# Fitting a nanobody to the strands of a bacterial PIN domain

An isoleucine sits on a strand near the C-terminus of our target, a bacterial PIN domain-containing protein. With a nearby phenylalanine and the chain's opening methionine, it forms a greasy patch bordered by polar side chains and exposed backbone. Every structure and binding outcome here is computed, and nothing has been measured.

The target: MNLLLDTHALIWAANEPEKLPSAVRSAIEDPDNHIWISAVSAIEVAIKFRIGKLEGADELAKRFETVIAGFGFDQLPISVAHASLAGLLPFDHRDPFDRILIAQSQIEQYALVSNEKLFDQLGVIRFW

The starting nanobody: EVQLVESGGGLVQAGGSLRLSCVASGITNAFNLAAWYRQPPGNERDWVATIDGSSTIYADSVKGRFTVSRDNAKNTLYLQMNSLEPEDTATYYCWDQRHQIWGQGTLVTVSS

Structure prediction before any mutation:
């Protein structure tokens, strides 16, 4: 199964995996699943680290590509198509980072790993 | 033109079984990433099961009792429901991610 992690799920998977629901942790650890990490999570983690809001995940912020590769996670770049759709989504109050993740989930056909129930209304299959 | 139509719902006794079907028309390659949801009376729509290619995952409440499958030749998504409980009473919907469409729903009622 192709699973796209939201940034919060990535931070927990990398730093505090015990905070994930057991089903989510098992799915991330299943070798038959393909785990995708968006470039948008790289900027969000970097921002949180820079402003002092990233507790205990300094290595993820400092060595993002190396850390996700060490978990067997694949990089998902942001395309023009991803960015364009993200801008057109009908919910104007949404965080731009969330909008990019939703657009990527729709275009790439990846299920989205997130505890955000609002995403169920935004045209993605959510797993939590 | 593009439609998902669920069928196979009905009234069943607790412990019984039902098989739901969701037939896609007007599209090809439906149900590569697809899911079943259910909406209990007076409640929100809840996720039930997802299929992605040959991989499947289930909500804890249905794991071991429900099986999602796909028949590409018939362009049909299935939900086999065994050991049904009154708490499974809901309108069941299929969702196809690529085409961003819902089915109309099929009602399942499980009596005690």
């Amino acid at each position: 199964m192709n699973l796209l992690l939201d940034t919060h799920a990535l931070i927990w998977a990398a730093n505090e995996p015990e905070k994930l629901p057991s089903a989510v942790r098992s799915a991330i650890e299943d070798p038959d699943n393909h785990i995708w990490i968006s470039a948008v999570s790289a900027i969000e983690v970097a921002i949180k680290f820079r402003i002092g809001k990233l507790e205990g995940a300094d290595e993820l912020a400092k060595r993002f590509e190396t850390v996700i590769a060490g978990f067997g996670f694949d990089q998902l770049p942001i395309s023009v198509a991803h960015a364009s759709l993200a801008g057109l989504l009908p919910f104007d109050h949404r965080d731009p980072f969330d909008r990019i993740l939703i657009a990527q989930s729709q275009i790439e056909q990846y299920a989205l790993v997130s505890n955000e129930k609002l995403f169920d209304q935004l045209g993605v299959i959510r797993f939590w | 033109e593009v439609q998902l139509v669920e069928s196979g719902g009905g009234l069943v006794q607790a412990g019984g079984s039902l098989r739901l079907s969701c037939v896609a028309s007007g599209i090809t390659n439906a149900f590569n990433l697809a899911a079943w949801y259910r909406q209990p009376p007076g409640n929100e729509r809840d996720w039930v099961a997802t299929i992605d290619g040959s991989s499947t995952i289930y909500a804890d409440s249905v794991k071991g009792r429900f099986t999602v499958s796909r028949d590409n030749a018939k362009n049909t998504l299935y939900l086999q429901m065994n050991s049904l409980e009154p708490e499974d009473t809901a309108t069941y919907y299929c969702w196809d991610q690529r085409h961003q469409i819902w089915g109309q729903g099929t009602l399942v009622t499980v009596s005690s």

Numbering is sequential along each chain, with no antibody scheme. At the outset, the binder's Leu33, Ala35, Thr50 and Trp95 surround that isoleucine, target Ile125. CDR2 lies against target Met1, framework Trp47 meets target Phe127, and CDR3 reaches from target Ser105 to Gly123.

Each variant is built on the running best, initially the starting nanobody, and replaces it only if predicted to bind better.

## The flanks at target Phe127 and Gln109

Q: Does changing isoleucine 57 to phenylalanine push the binder's affinity up or down?

A: Down, by prediction. Binder Ile57 rests against target Met1 and Phe127. An aromatic ring seems a natural partner for both, but the variant yields no reliable bound structure. The ring may be too bulky, though there are no contacts to check that against.

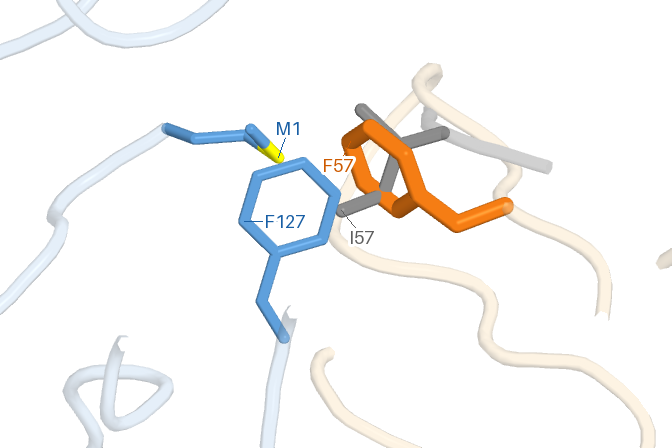
Isoleucine 57 to phenylalanine beside target Met1 and Phe127, with the old side chain gray, the new one orange and target residues blue. The close-ups each come from a single predicted structure, whose polar contacts are dashed; some don't hold up in repeat predictions, and the text doesn't count them.

Q: Is the arginine 98 to asparagine variant a weaker or stronger partner for the target?

A: Much weaker, the prediction says. Binder Arg98 lies against target Gln109 and hydrogen-bonds to it through its own backbone. With asparagine, the complex cannot be modelled with confidence. Asparagine has the same backbone atoms, so the loss of length or positive charge may be the trouble.

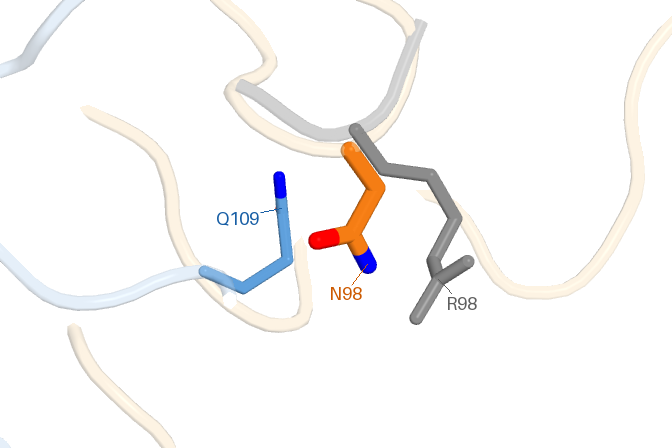
Arginine 98 to asparagine near target Gln109, with the variant laid onto the earlier design's pose.

## CDR2 and the target's N-terminus

Q: What is the expected affinity change for threonine 50 to leucine?

A: A large increase. Binder Thr50 touches only target Ile125, whereas leucine reaches Met1, Ile125 and Phe127. Trading a small, partly polar side chain for a longer hydrocarbon probably fills out the greasy patch and shields it from water. Leu50 joins the running best.

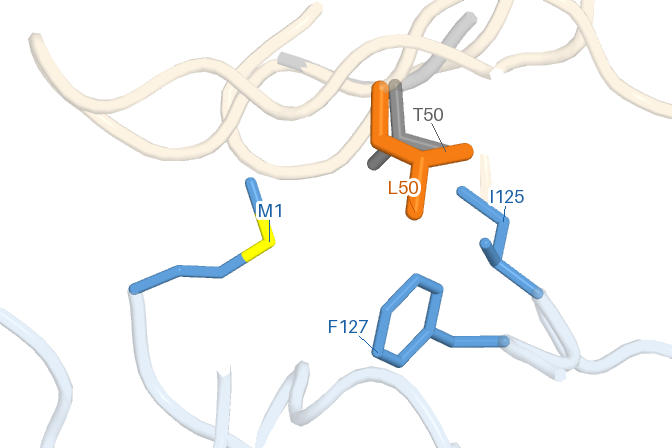
Threonine 50 to leucine among target Met1, Ile125 and Phe127.

Q: If the binder's serine 55 became glycine, would binding get stronger?

A: Yes, it is predicted to. Binder Ser55 contacts target Met1 and hydrogen-bonds to its backbone, while glycine only grazes it. Binder Ser54 takes over the bond, and Ile57 gains target Leu3. Further away, binder Gln97 loses target Ser105 and Gln109 but bonds to the Gly123 backbone. Glycine's small size and flexibility may let CDR2 settle more comfortably. Gly55 carries forward.

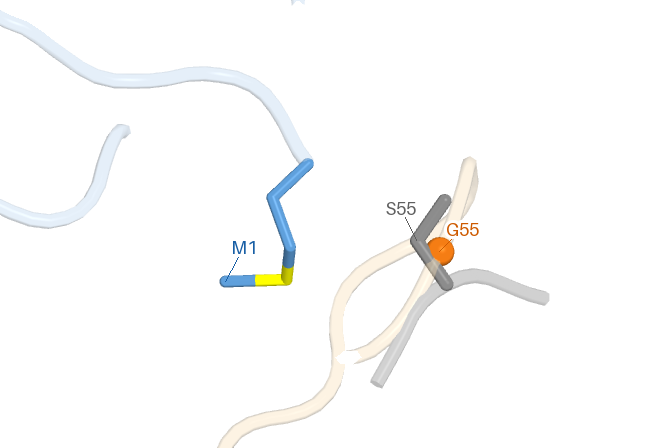
Serine 55 to glycine next to target Met1.

Q: Do aspartate 52 to methionine and serine 54 to asparagine together move affinity up or down?

A: Far down, as modelled. Binder Asp52 leans on target Met1 and hydrogen-bonds to the Asn2 backbone, while Ser54 bonds to the Met1 backbone. The variant has no trustworthy bound arrangement. Methionine is a poor hydrogen-bonding partner and asparagine is bulkier than serine, so either could be responsible.

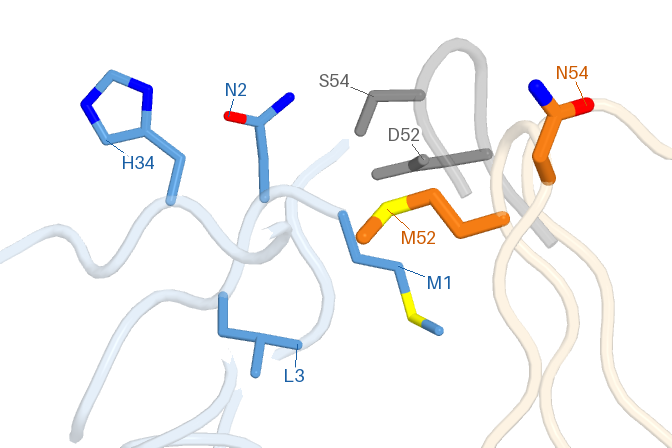
Aspartate 52 to methionine and serine 54 to asparagine, with target Met1, Asn2, Leu3 and His34.

## Around target Ile125

Q: With asparagine 32 to histidine and leucine 50 to isoleucine, is the binder a weaker or stronger partner?

A: Stronger, according to the prediction. Binder Asn32 hardly reaches target Gln109, but histidine's ring settles against it. Leu50, by now touching target Ile125 and Phe127, gives way to an isoleucine touching Met1 and Ile125. Binder Gln97 regains the target Ser105 backbone, and Gln100 replaces it in bonding to Gly123. The substitutions cannot be credited separately, and both enter the running best.

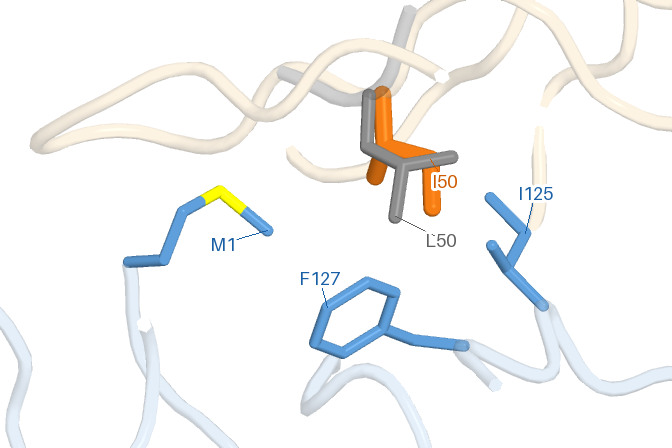
Leucine 50 to isoleucine with target Met1, Ile125 and Phe127.

Q: What affinity change is expected from tryptophan 95 to lysine?

A: A large decrease. Binder Trp95 covers target Gly123 and Ile125. Lysine keeps the Ile125 contact and hydrogen-bonds to the Val124 backbone, and a salt bridge appears between binder Glu44 and target Lys117. Binder Gln100, however, loses its bond to Gly123. The new polar links seem a poor exchange for a broad ring over a nonpolar surface.

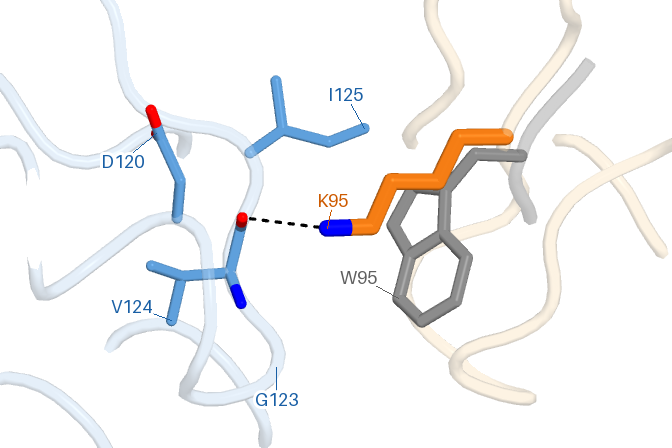
Tryptophan 95 to lysine with target Asp120, Gly123, Val124 and Ile125.

Q: If the binder carried leucine 33 to serine and isoleucine 57 to methionine, would it bind more strongly?

A: No, it is predicted to weaken. Binder Leu33 spans target Gln109, Tyr110 and Ile125. Serine keeps only Gln109, adding a bond to its backbone. Methionine retains Ile57's partners, target Met1, Leu3 and Phe127. The cost could come from serine's polarity, methionine's floppiness or both.

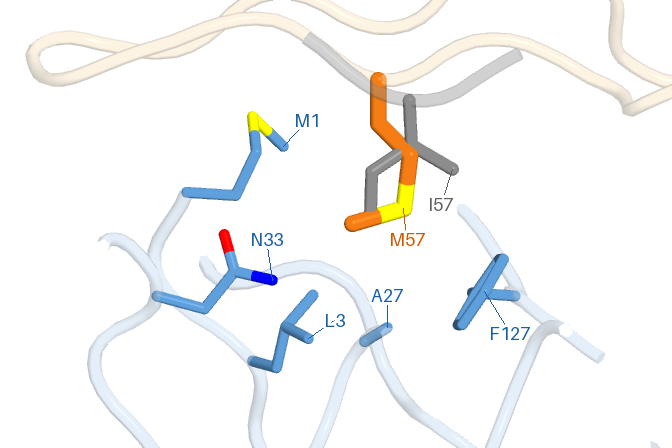
Isoleucine 57 to methionine with target Met1, Leu3, Ala27, Asn33 and Phe127.

Q: Which way do isoleucine 50 to serine and aspartate 52 to glutamate push affinity?

A: Sharply down, in the prediction. Serine scarcely reaches target Met1 and Ile125, both of which Ile50 contacts. Glutamate keeps Asp52's interactions and adds a bond to target Asn2, but binder Ser54 loses its Met1 bond and Ile57 leaves Leu3. An underfilled greasy patch would fit leucine's earlier advantage over threonine, although the longer acid may also displace the loop.

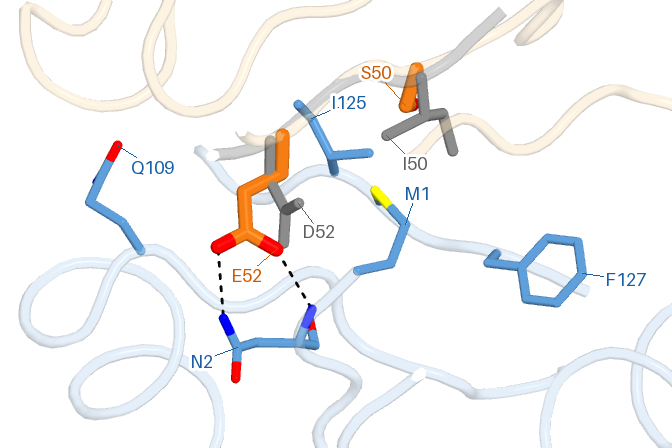
Isoleucine 50 to serine and aspartate 52 to glutamate, with target Met1, Asn2, Gln109, Ile125 and Phe127.

## CDR3 and the target's exposed backbone

Q: Does glutamine 100 to isoleucine make a weaker or stronger partner?

A: Weaker, the prediction suggests. Binder Gln100 touches target Gly123 and hydrogen-bonds to its backbone. Isoleucine keeps the contact, but its side chain cannot make the bond. That likely explains the decline, even though binder Ile50 picks up target Phe127.

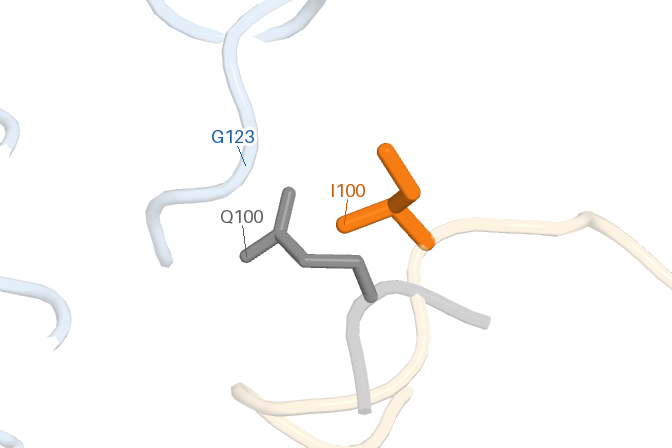
Glutamine 100 to isoleucine at target Gly123, with the old binder laid onto the new pose.

Q: What is the expected change for glycine 55 to alanine together with glutamine 97 to leucine?

A: A steep decrease. Binder Gln97 hydrogen-bonds to target Ser105 and the Ile125 backbone. Leucine nestles against target Gln106, Gln109, Val124 and Ile125 but makes none of those bonds. Alanine presses on target Met1, while binder Ser54 loses its Met1 bond and Ile57 loses Leu3. Both loops give something up, so the blame cannot be assigned to one.

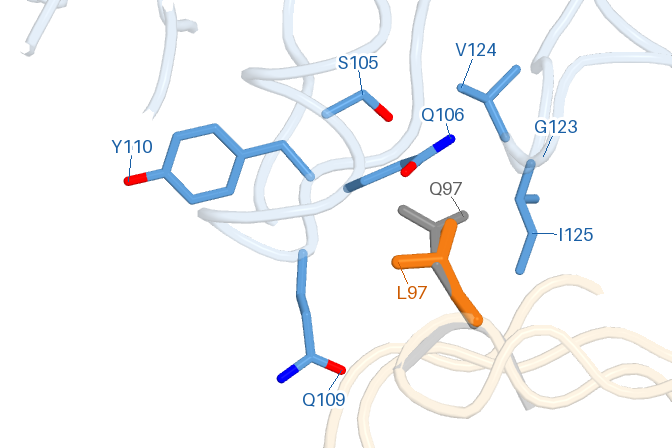
Glutamine 97 to leucine with target Ser105, Gln106, Gln109, Tyr110, Gly123, Val124 and Ile125.

Q: Would changing arginine 98 to lysine strengthen binding?

A: No, predicted binding stays about the same. In the running best, binder Arg98 only brushes target Gln109. Lysine makes fuller contact, while binder Gln97 slips off target Val124. Lysine preserves the length and charge that asparagine lacks, which may be why it is tolerated. Arg98 stays.

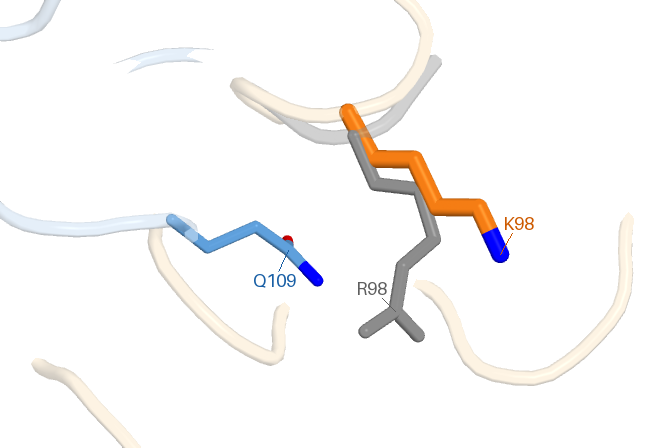
Arginine 98 to lysine beside target Gln109.

## The rim at target Met1 and Tyr110

Q: Does glycine 55 to phenylalanine send affinity up or down?

A: Down, by a wide predicted margin. The ring lies against target Met1, which glycine hardly touches, and binder Ile50 gains target Phe127. But binder Ser54 loses its Met1 bond, Ile57 loses target Leu3, and His32 parts from target Gln109. The bulk seems to lever the binder out of position.

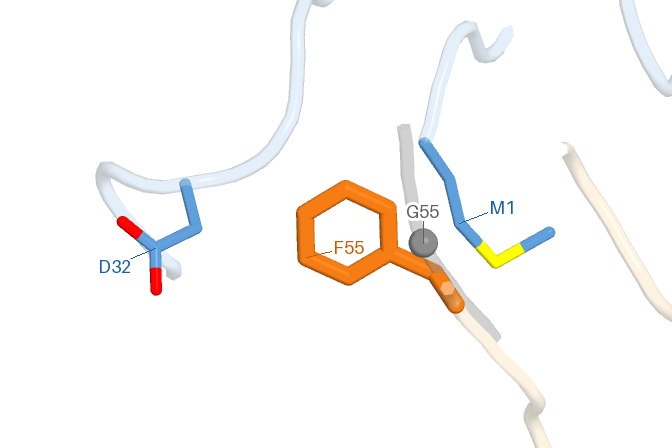
Glycine 55 to phenylalanine with target Met1 and Asp32.

Q: Is the leucine 33 to alanine variant a weaker or stronger partner?

A: Apparently neither, as computed. Alanine keeps target Gln109 but gives up Tyr110 and Ile125. Binder Asp52 gains a bond to target Asn2, and Gln97 trades its Ser105 backbone bond for one to Gly123. These shifts may compensate, or leucine's extra contacts may count for little. Lost bulk alone therefore seems unlikely to explain the earlier variant containing Ser33. Leu33 stays.

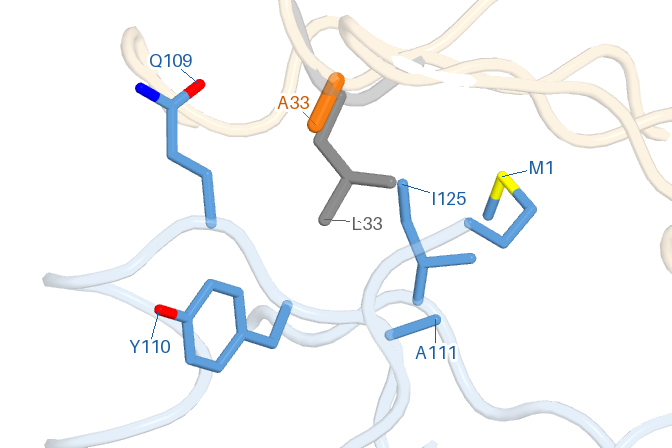
Leucine 33 to alanine with target Met1, Gln109, Tyr110, Ala111 and Ile125.

Q: What affinity change is expected for threonine 56 to isoleucine?

A: None to speak of. Both side chains merely skim target Met1, although binder Ile50 gains target Phe127 in the variant. A greasier residue presumably offers little where it has so little to cover. Thr56 stays.

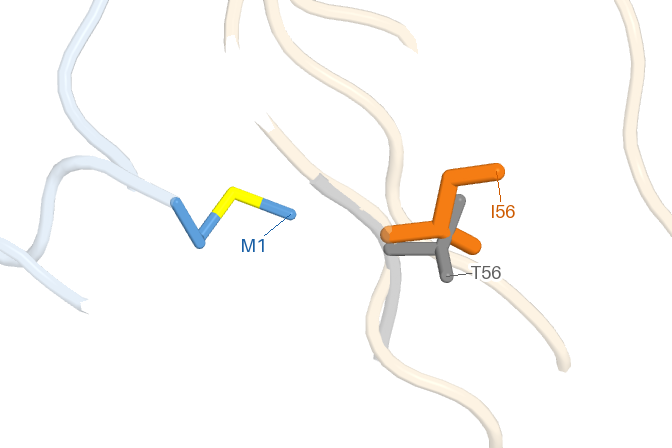
Threonine 56 to isoleucine near target Met1.

Q: If the binder carried glycine 55 to valine, would binding get stronger?

A: No, it is expected to weaken instead. Valine adds contact with target Met1, but binder Ser54, Ile57 and His32 suffer the same losses as with phenylalanine. Every side chain modelled at position 55 comes without the Ser54 bond and the contact between Ile57 and target Leu3, suggesting that the loop needs glycine's room or flexibility.

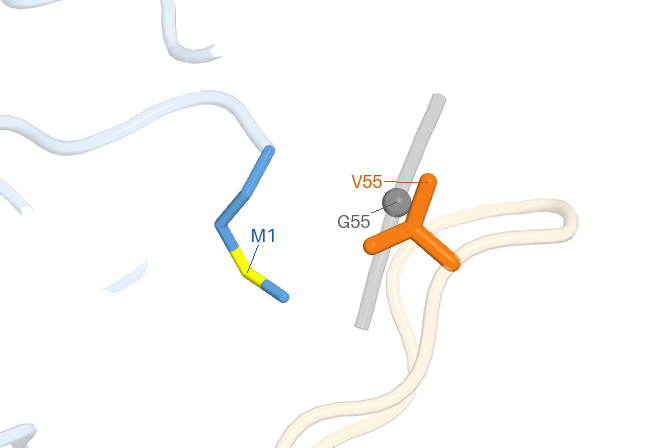
Glycine 55 to valine against target Met1.

## The whole interface

The best design overall carries asparagine 32 to histidine, threonine 50 to isoleucine and serine 55 to glycine. Its interface is modelled with confidence, and its predicted binding is far better than the starting nanobody's.

Its sequence: EVQLVESGGGLVQAGGSLRLSCVASGITNAFHLAAWYRQPPGNERDWVAIIDGSGTIYADSVKGRFTVSRDNAKNTLYLQMNSLEPEDTATYYCWDQRHQIWGQGTLVTVSS

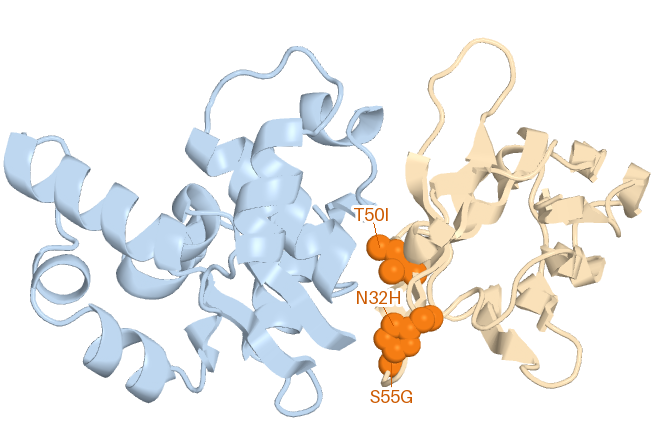
The final complex, with the target pale blue, the binder pale orange and side chains that differ from the start as orange spheres.

## What this target wants

The predictions favor a nonpolar center over target Met1, Ile125 and Phe127. That means leucine or isoleucine at binder position 50, tryptophan at 95 and isoleucine at 57, with Ala35 and Trp47 alongside, though those two are untested.

Around that center, they favor polar side chains that reach the target's backbone: binder Asp52 and Ser54 at the N-terminus, Gln97 at Ser105 and Ile125, and Gln100 at Gly123. Of these, only Gln100 is tested alone. Binder position 55 does best as glycine, 98 accepts either arginine or lysine, and His32 suits target Gln109, though its own contribution is uncertain. Position 33 tolerates alanine, and 56 tolerates isoleucine.

The predictions argue against a side chain at binder position 55, phenylalanine at 57, asparagine at 98, small polar residues at 50 and lysine at 95. They also discourage trading a hydrogen bond to the target's backbone for extra greasy contact.